Shaping a nanobody against an aldehyde-activating protein

The surface this nanobody covers is a patch of strands and short helical stretches on an aldehyde-activating protein from Desulfuromonadaceae. Charged, polar and hydrophobic side chains lie close together there. All structures and binding effects described here are computed rather than measured, and they may be mistaken.

The target sequence is: MSETITGSCLCSSVQYTINEEIKSIVNCHCNTCKKITGGAFETIAVIEEKNLEITAGENVLTTYQISENAKKHFCGTCGTPIFNLLSKYPGRCMVQVGSFDQPSLVTPAVNIFCESMLPWVKGIAELKCFEQLPTK

The starting nanobody is: EVQLVESGGGVVQPGGSLRLSCVASRIDISYKTMAWYRQTPGNQRDWLATITNRGRTNYADSVKGRFTVSRDNAKNTVYLQMNSLRPEDTALYYCRDIIGDYWGQGTLVTVSS

In silico complex, binder last:
Amino acid sequence: MSETITGSCLCSSVQYTINEEIKSIVNCHCNTCKKITGGAFETIAVIEEKNLEITAGENVLTTYQISENAKKHFCGTCGTPIFNLLSKYPGRCMVQVGSFDQPSLVTPAVNIFCESMLPWVKGIAELKCFEQLPTK
Amino acid sequence: EVQLVESGGGVVQPGGSLRLSCVASRIDISYKTMAWYRQTPGNQRDWLATITNRGRTNYADSVKGRFTVSRDNAKNTVYLQMNSLRPEDTALYYCRDIIGDYWGQGTLVTVSS
């Protein structure tokens, strides 16, 4: 029984469901992925486009043409990245795991573009960790 | 290359009806969320209606109750049935594959007495 994954942008205007058992979760360390997310890397679920259903916010789901071969889709109201399309992978979309309503339901399996991985990413689990904002 | 071709536009009197068609090639619309937009001179494209791959529909308030979006996946075609047309419905009408971000060239609808 496949579990249905749901997701949304920060302001909840864009909402979606993923109607497949997700088999491919990756961390991408390429420089483009860092720029499109504003993070140290991008965590994406690679799914068949036919199994991504936009359930709300079709009128605010906005596209930026990254290159001839890549598009970024995001909420035009709050800026949350939702998914990317790559022409190299027709019929598939790369959904941002950070936009899942329950991102803990998935686990990345591989790192890709490790040649561009930030040197400190490997050590982030060893940093001092506060449950919330730092205390003394 | 993906093509979306709208047709069915024309000149109609107020209160009349038209049915627009959008025929897709080089994509299979059976799993696509498709939408209709319109554009008047000097303005941005306005969203009108959406139909998901599962058949769920949504409409802008300005057309709700007068326009109906539908699909025929076997013909790779999306339709917009426009009833009770008004002069302010005069516009260039576009279909769009929302996720793929492909647009048609548009079909002109003129509502005039």

Residues are numbered sequentially along each chain, without an antibody numbering scheme. Each candidate carries mutations in the binder and is compared with the template, the best design so far.

T50D/R56I is likely, relative to the starting template, to be detrimental to binding. In the template's CDR2, T50 rests against target E58, while R56 forms a salt bridge with that glutamate and hydrogen bonds to the backbone of target I54 and T55. The candidate cannot be placed reliably, so we reason from the old contacts. Isoleucine cannot replace the arginine's polar bonds, and aspartate would bring a negative charge near target E58.

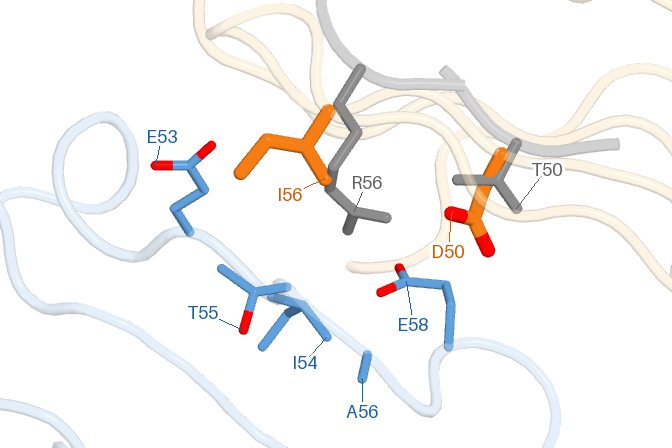
R56I and T50D are shown near target E53, I54, T55, A56 and E58, with old side chains in gray, new ones in orange and target residues in blue. In every panel, a dashed line is a polar contact in that particular model; the text follows the consensus of the predictions, so the two can differ.

The I98N/G100H candidate is predicted to bind less tightly than the template. In CDR3, I98 lies against target E58, and the backbone of G100 hydrogen bonds to target K71. No dependable bound structure emerges. Asparagine gives up hydrophobic surface and histidine adds bulk where there was no side chain, so either could be responsible.

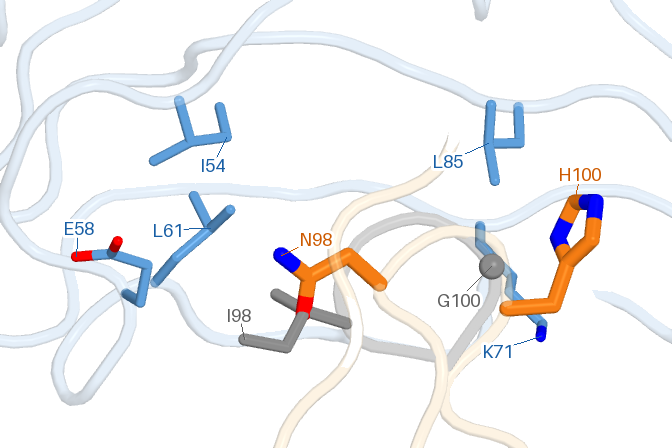
I98N/G100H is laid onto the template's pose, beside target I54, E58, L61, K71 and L85.

Modeled next is K32N, and it appears to impair binding. K32, in CDR1, lies along target E49 and forms a salt bridge with it. The new arrangement is uncertain, but a short, neutral asparagine cannot supply that charge pair, which is the probable cost.

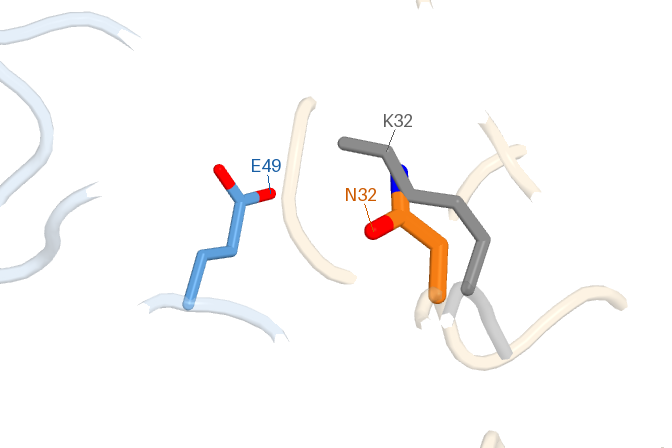
K32N is shown with target E49.

N53H/D101S leaves the predicted hold on the target about as it was. In CDR2, position 53 exchanges a hydrogen bond to the backbone of target K50 for simple contact with that residue. In CDR3, serine keeps the aspartate's contact with target T63, adds a hydrogen bond to it and touches target H73. A loss and a gain may cancel, or both may be unimportant. The starting design remains the template.

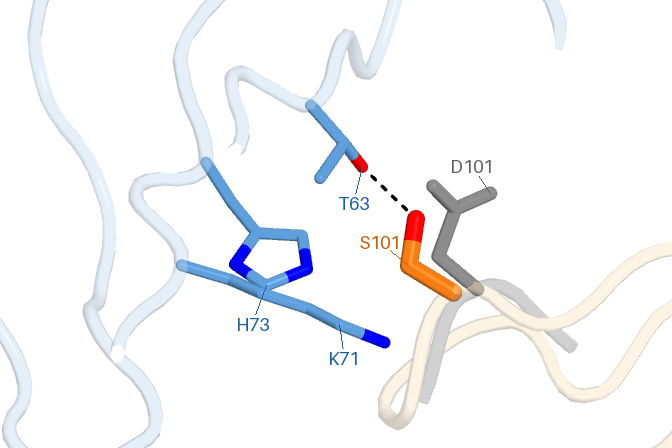
D101S is shown with target T63, K71 and H73.

Predicted binding after Y31E/T33N is far better than that of the template. Both mutations lie in CDR1. Position 31 keeps its contact with target K50, where a negative charge may be welcome, and lets go of target E49. Binder T33 has no stable partner, whereas N33 hydrogen bonds to the backbone of target L52 and I54 and sits against I54. An amide can both donate and accept hydrogen bonds, which suits the exposed backbone of a strand.

Elsewhere, binder N53 and R96 gain bonds to the backbone of target L52 and E58 respectively, while binder I99 loses its backbone bond to target H73. The new asparagine is a tempting explanation, although this pair does not separate the two effects. Both mutations enter the template.

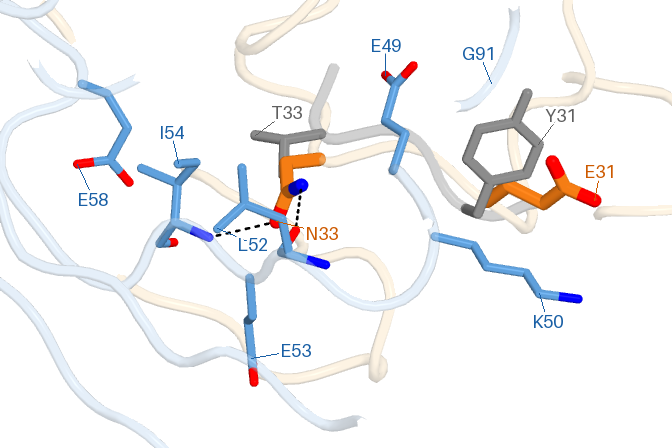
T33N and Y31E are shown with target E49, K50, L52, E53, I54, E58 and G91.

I99F/G100T is likely to be strongly detrimental relative to this new template. Binder I99 nestles among target L52, I54, F83 and L85, a hydrophobic cluster, and also touches target E49. The candidate has no trustworthy placement. A rigid aromatic ring may not fit the cluster, and a branched threonine may distort the binder backbone where G100 bonds to target K71.

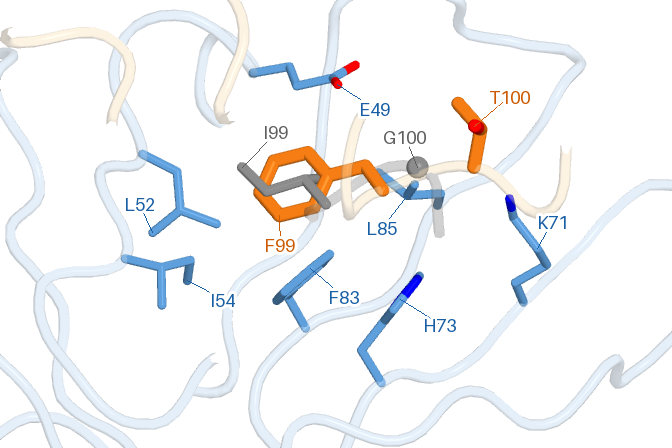
I99F/G100T is shown with target E49, L52, I54, K71, H73, F83 and L85.

The R56L/R96K candidate is predicted to bind far less tightly than the template. Binder R56 now pairs with target E53, and R96 in CDR3 hydrogen bonds to the backbone of target E58 and L61. The new contacts are unresolved. Leucine cannot form the salt bridge, and lysine, although still positive, lacks the broad guanidinium group that lets arginine span separate carbonyls. Either loss could matter.

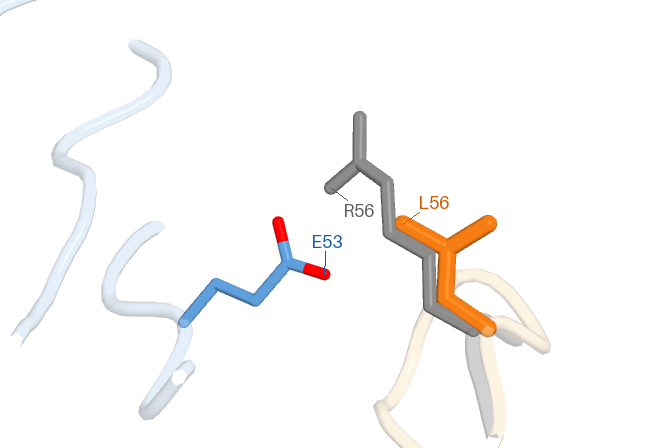
R56L is shown near target E53, with the candidate laid onto the template's pose.

When N53D/I99L is modeled, it appears to impair binding severely. Binder N53 hydrogen bonds to the backbone of target K50 and L52, and aspartate has no side-chain donor to offer a carbonyl. Leucine, meanwhile, changes the shape presented to the target's hydrophobic cluster. This candidate yields no reliable complex and cannot tell us how the blame divides.

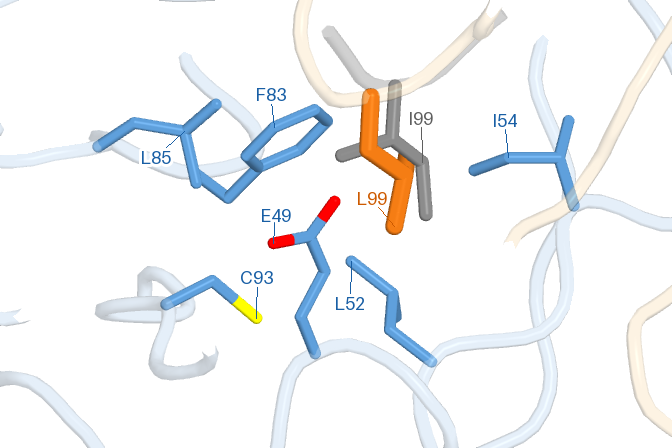
I99L is shown with target E49, L52, I54, F83, L85 and C93.

T50Y leaves the computed hold looser than the template's. The threonine hydrogen bonds to target E58. Tyrosine still touches that residue but bonds instead to the backbone of target I54 and leans on it. Although binder W47 gains a bond to target E58, binder N33 loses its contacts with target I54, and binder Y37 loses a bond to the E58 backbone. The ring seems to win its contacts at a neighbor's expense.

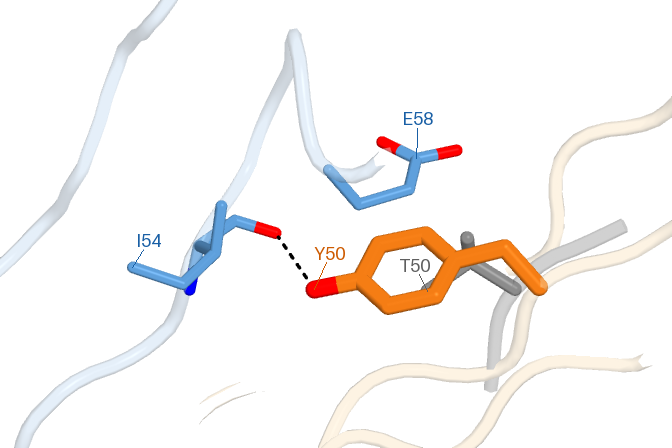
T50Y is shown with target I54 and E58.

Binding after I99L alone is predicted to be far worse than that of the template. Leucine still meets target E49, L52, I54 and F83 but no longer reaches L85, and binder I98 loses touch with target I54. Leucine and isoleucine differ only in branching, so the cluster apparently selects for shape as well as hydrophobicity. This mutation could by itself account for the N53D/I99L result.

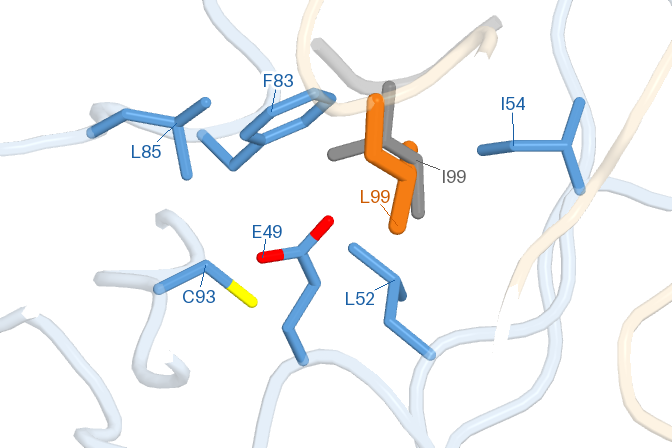
I99L is shown among target E49, L52, I54, F83, L85 and C93.

T50R is likely, relative to the template, to benefit binding. Arginine replaces the hydrogen bond to target E58 with a salt bridge, and it also lies against target T55 and bonds to its backbone. Framework residue W47 gains a bond to target E58 and binder Y37 loses one, just as with tyrosine, but binder N33 keeps its contacts. A flexible, positive side chain seems to suit this acidic spot without displacing its neighbor. T50R joins the template.

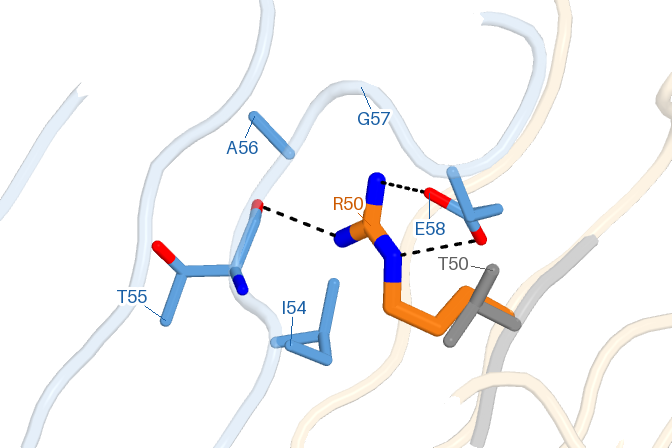
T50R is shown with target I54, T55, A56, G57 and E58.

The R50N/R54Q candidate is expected to bind far less tightly than the template. N50 can hydrogen bond to target E58, but the salt bridge and the reach to target T55 disappear, as do binder W47's contacts with E58. Binder Q54 stays against target E53 and loses target N19. Removing two positive charges from a loop that faces glutamates plausibly explains the size of the drop.

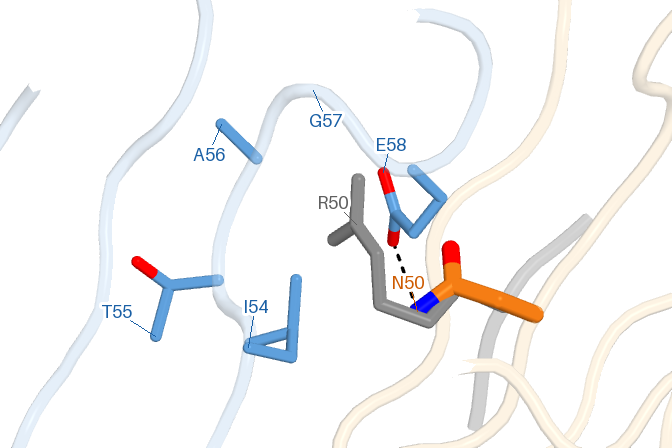
R50N is shown with target I54, T55, A56, G57 and E58.

As modeled, D28I/E31Y appears to leave binding essentially unaffected. Position 28 in CDR1 makes no lasting contact with either side chain, and position 31 touches target K50 as glutamate or tyrosine. Since restoring the tyrosine seems to cost little, we infer that T33N supplied most of the earlier gain. The template is unchanged.

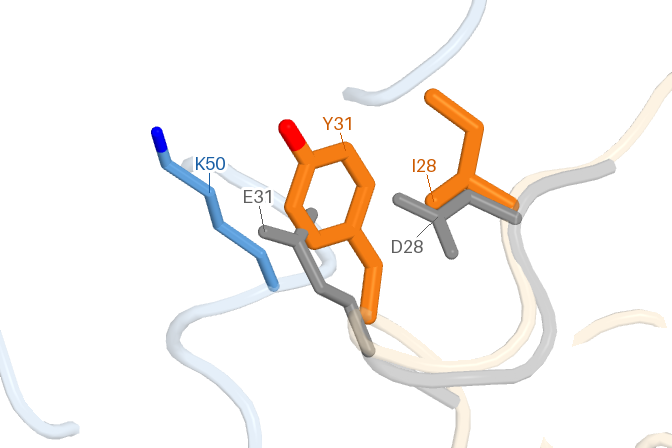
E31Y and D28I are shown with target K50.

A35H leaves the predicted hold much looser. This position, at the end of CDR1, only grazes target E58 before and after, so its own contacts do not explain the result. Binder N33, however, loses its contact with target E53 and I54, including the bond to the I54 backbone. New polar contacts from binder Y37, W47 and R50 do not compensate. The larger side chain may shift how the binder sits on the strand.

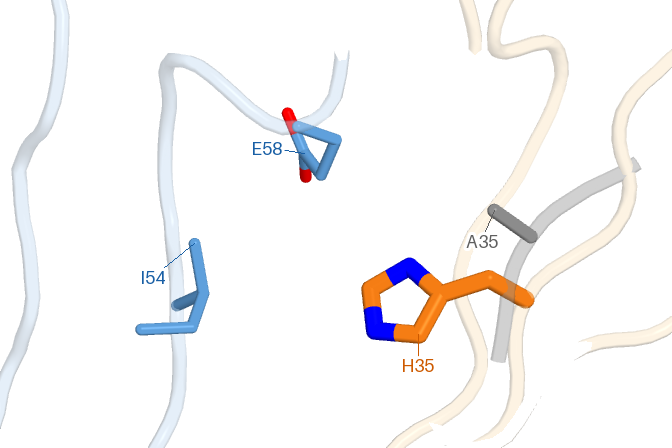
A35H is shown with target I54 and E58.

Computed binding after I29V/G100Q is better than that of the template. Position 29 in CDR1 has no regular target partner in either form. In CDR3, Q100 keeps the backbone bond to target K71 and adds a hydrogen bond to target E49. That bond is the visible explanation, though an indirect contribution from valine cannot be excluded. Evidently position 100 need not be glycine. Both mutations are carried forward.

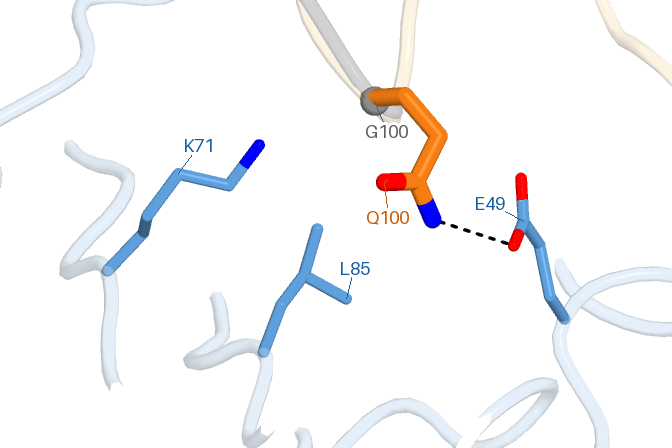
G100Q is shown with target E49, K71 and L85.

K32R/A35N is likely to be detrimental relative to the updated template. Arginine preserves the salt bridge to target E49 but not the lysine's close packing, and N35 only brushes target E58. Binder Y37 and D46 gain contacts, yet binder E31 parts from target K50 and binder N33 again loses its grip on target I54. The echo of A35H suggests that position 35 should stay small, although K32R may share the cost.

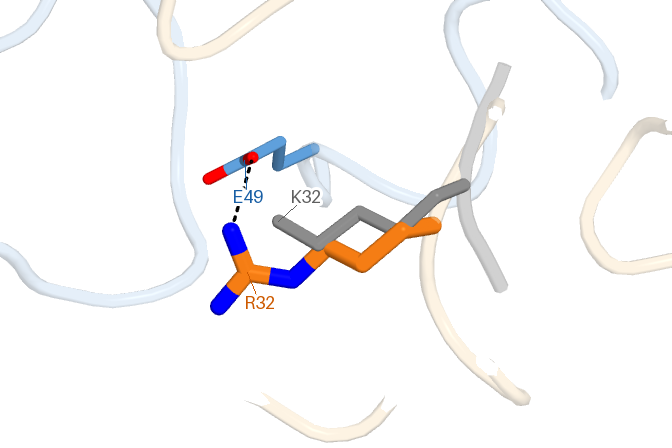
K32R is shown with target E49.

The N33Q/D101S candidate is predicted to bind far less tightly than the template. Glutamine keeps the bond to the backbone of target I54 but loses the one to L52. Serine gives up the aspartate's hydrogen bond to target T63 and scarcely reaches it. Binder E31 and K32 also lose packing, despite some new bonds elsewhere. D101S was tolerated alongside N53H, which casts suspicion on the longer amide at 33, but that was on a different template.

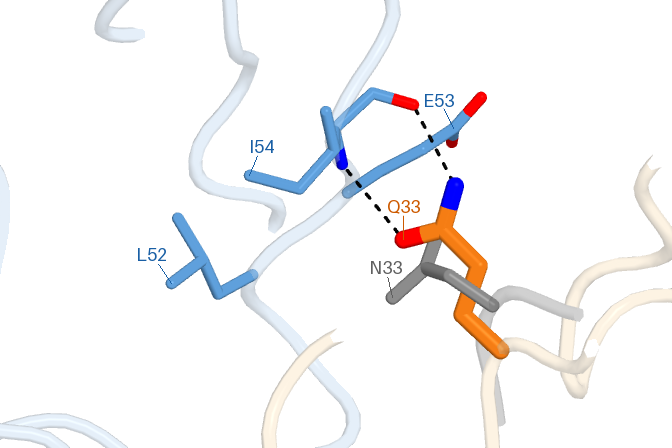
N33Q is shown with target L52, E53 and I54.

The best design overall carries I29V/Y31E/T33N/T50R/G100Q. It is predicted to bind far better than the start, and its interface is modeled with confidence.

Its sequence is: EVQLVESGGGVVQPGGSLRLSCVASRIDVSEKNMAWYRQTPGNQRDWLARITNRGRTNYADSVKGRFTVSRDNAKNTVYLQMNSLRPEDTALYYCRDIIQDYWGQGTLVTVSS

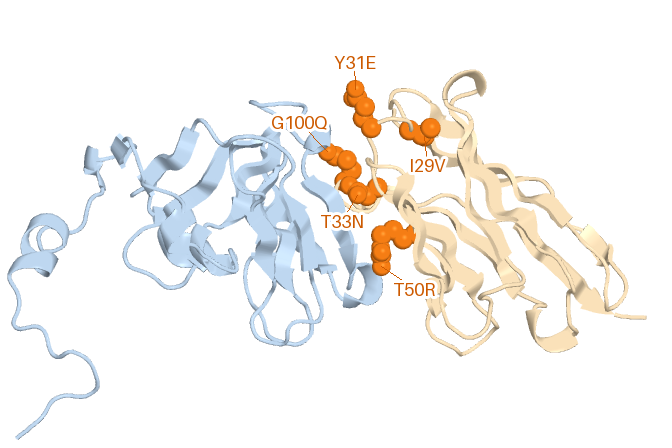
The whole final complex is shown with the target in pale blue, the binder in pale orange and the side chains that differ from the start as orange spheres.

The predictions favor a binder that hydrogen bonds to this target's exposed backbone, with asparagine at 33 facing target L52 and I54, supported by binder N53 and R96. They favor isoleucine at 99 for the target's cluster of L52, I54, F83 and L85. They also favor positive side chains opposite the target's glutamates: binder K32 at E49, R50 at E58, and R54 and R56 near E53. Glutamine at 100 offers a further bond to target E49. The evidence is cleanest at binder positions 32, 50 and 99, which were mutated alone, while 28 and 31 appear tolerant.

The changes to avoid, by the same predictions, are reshaping binder I99 even to leucine, enlarging A35, placing tyrosine at 50, stripping positive charge from the contact face, and anything that pulls N33 away from the target's strand.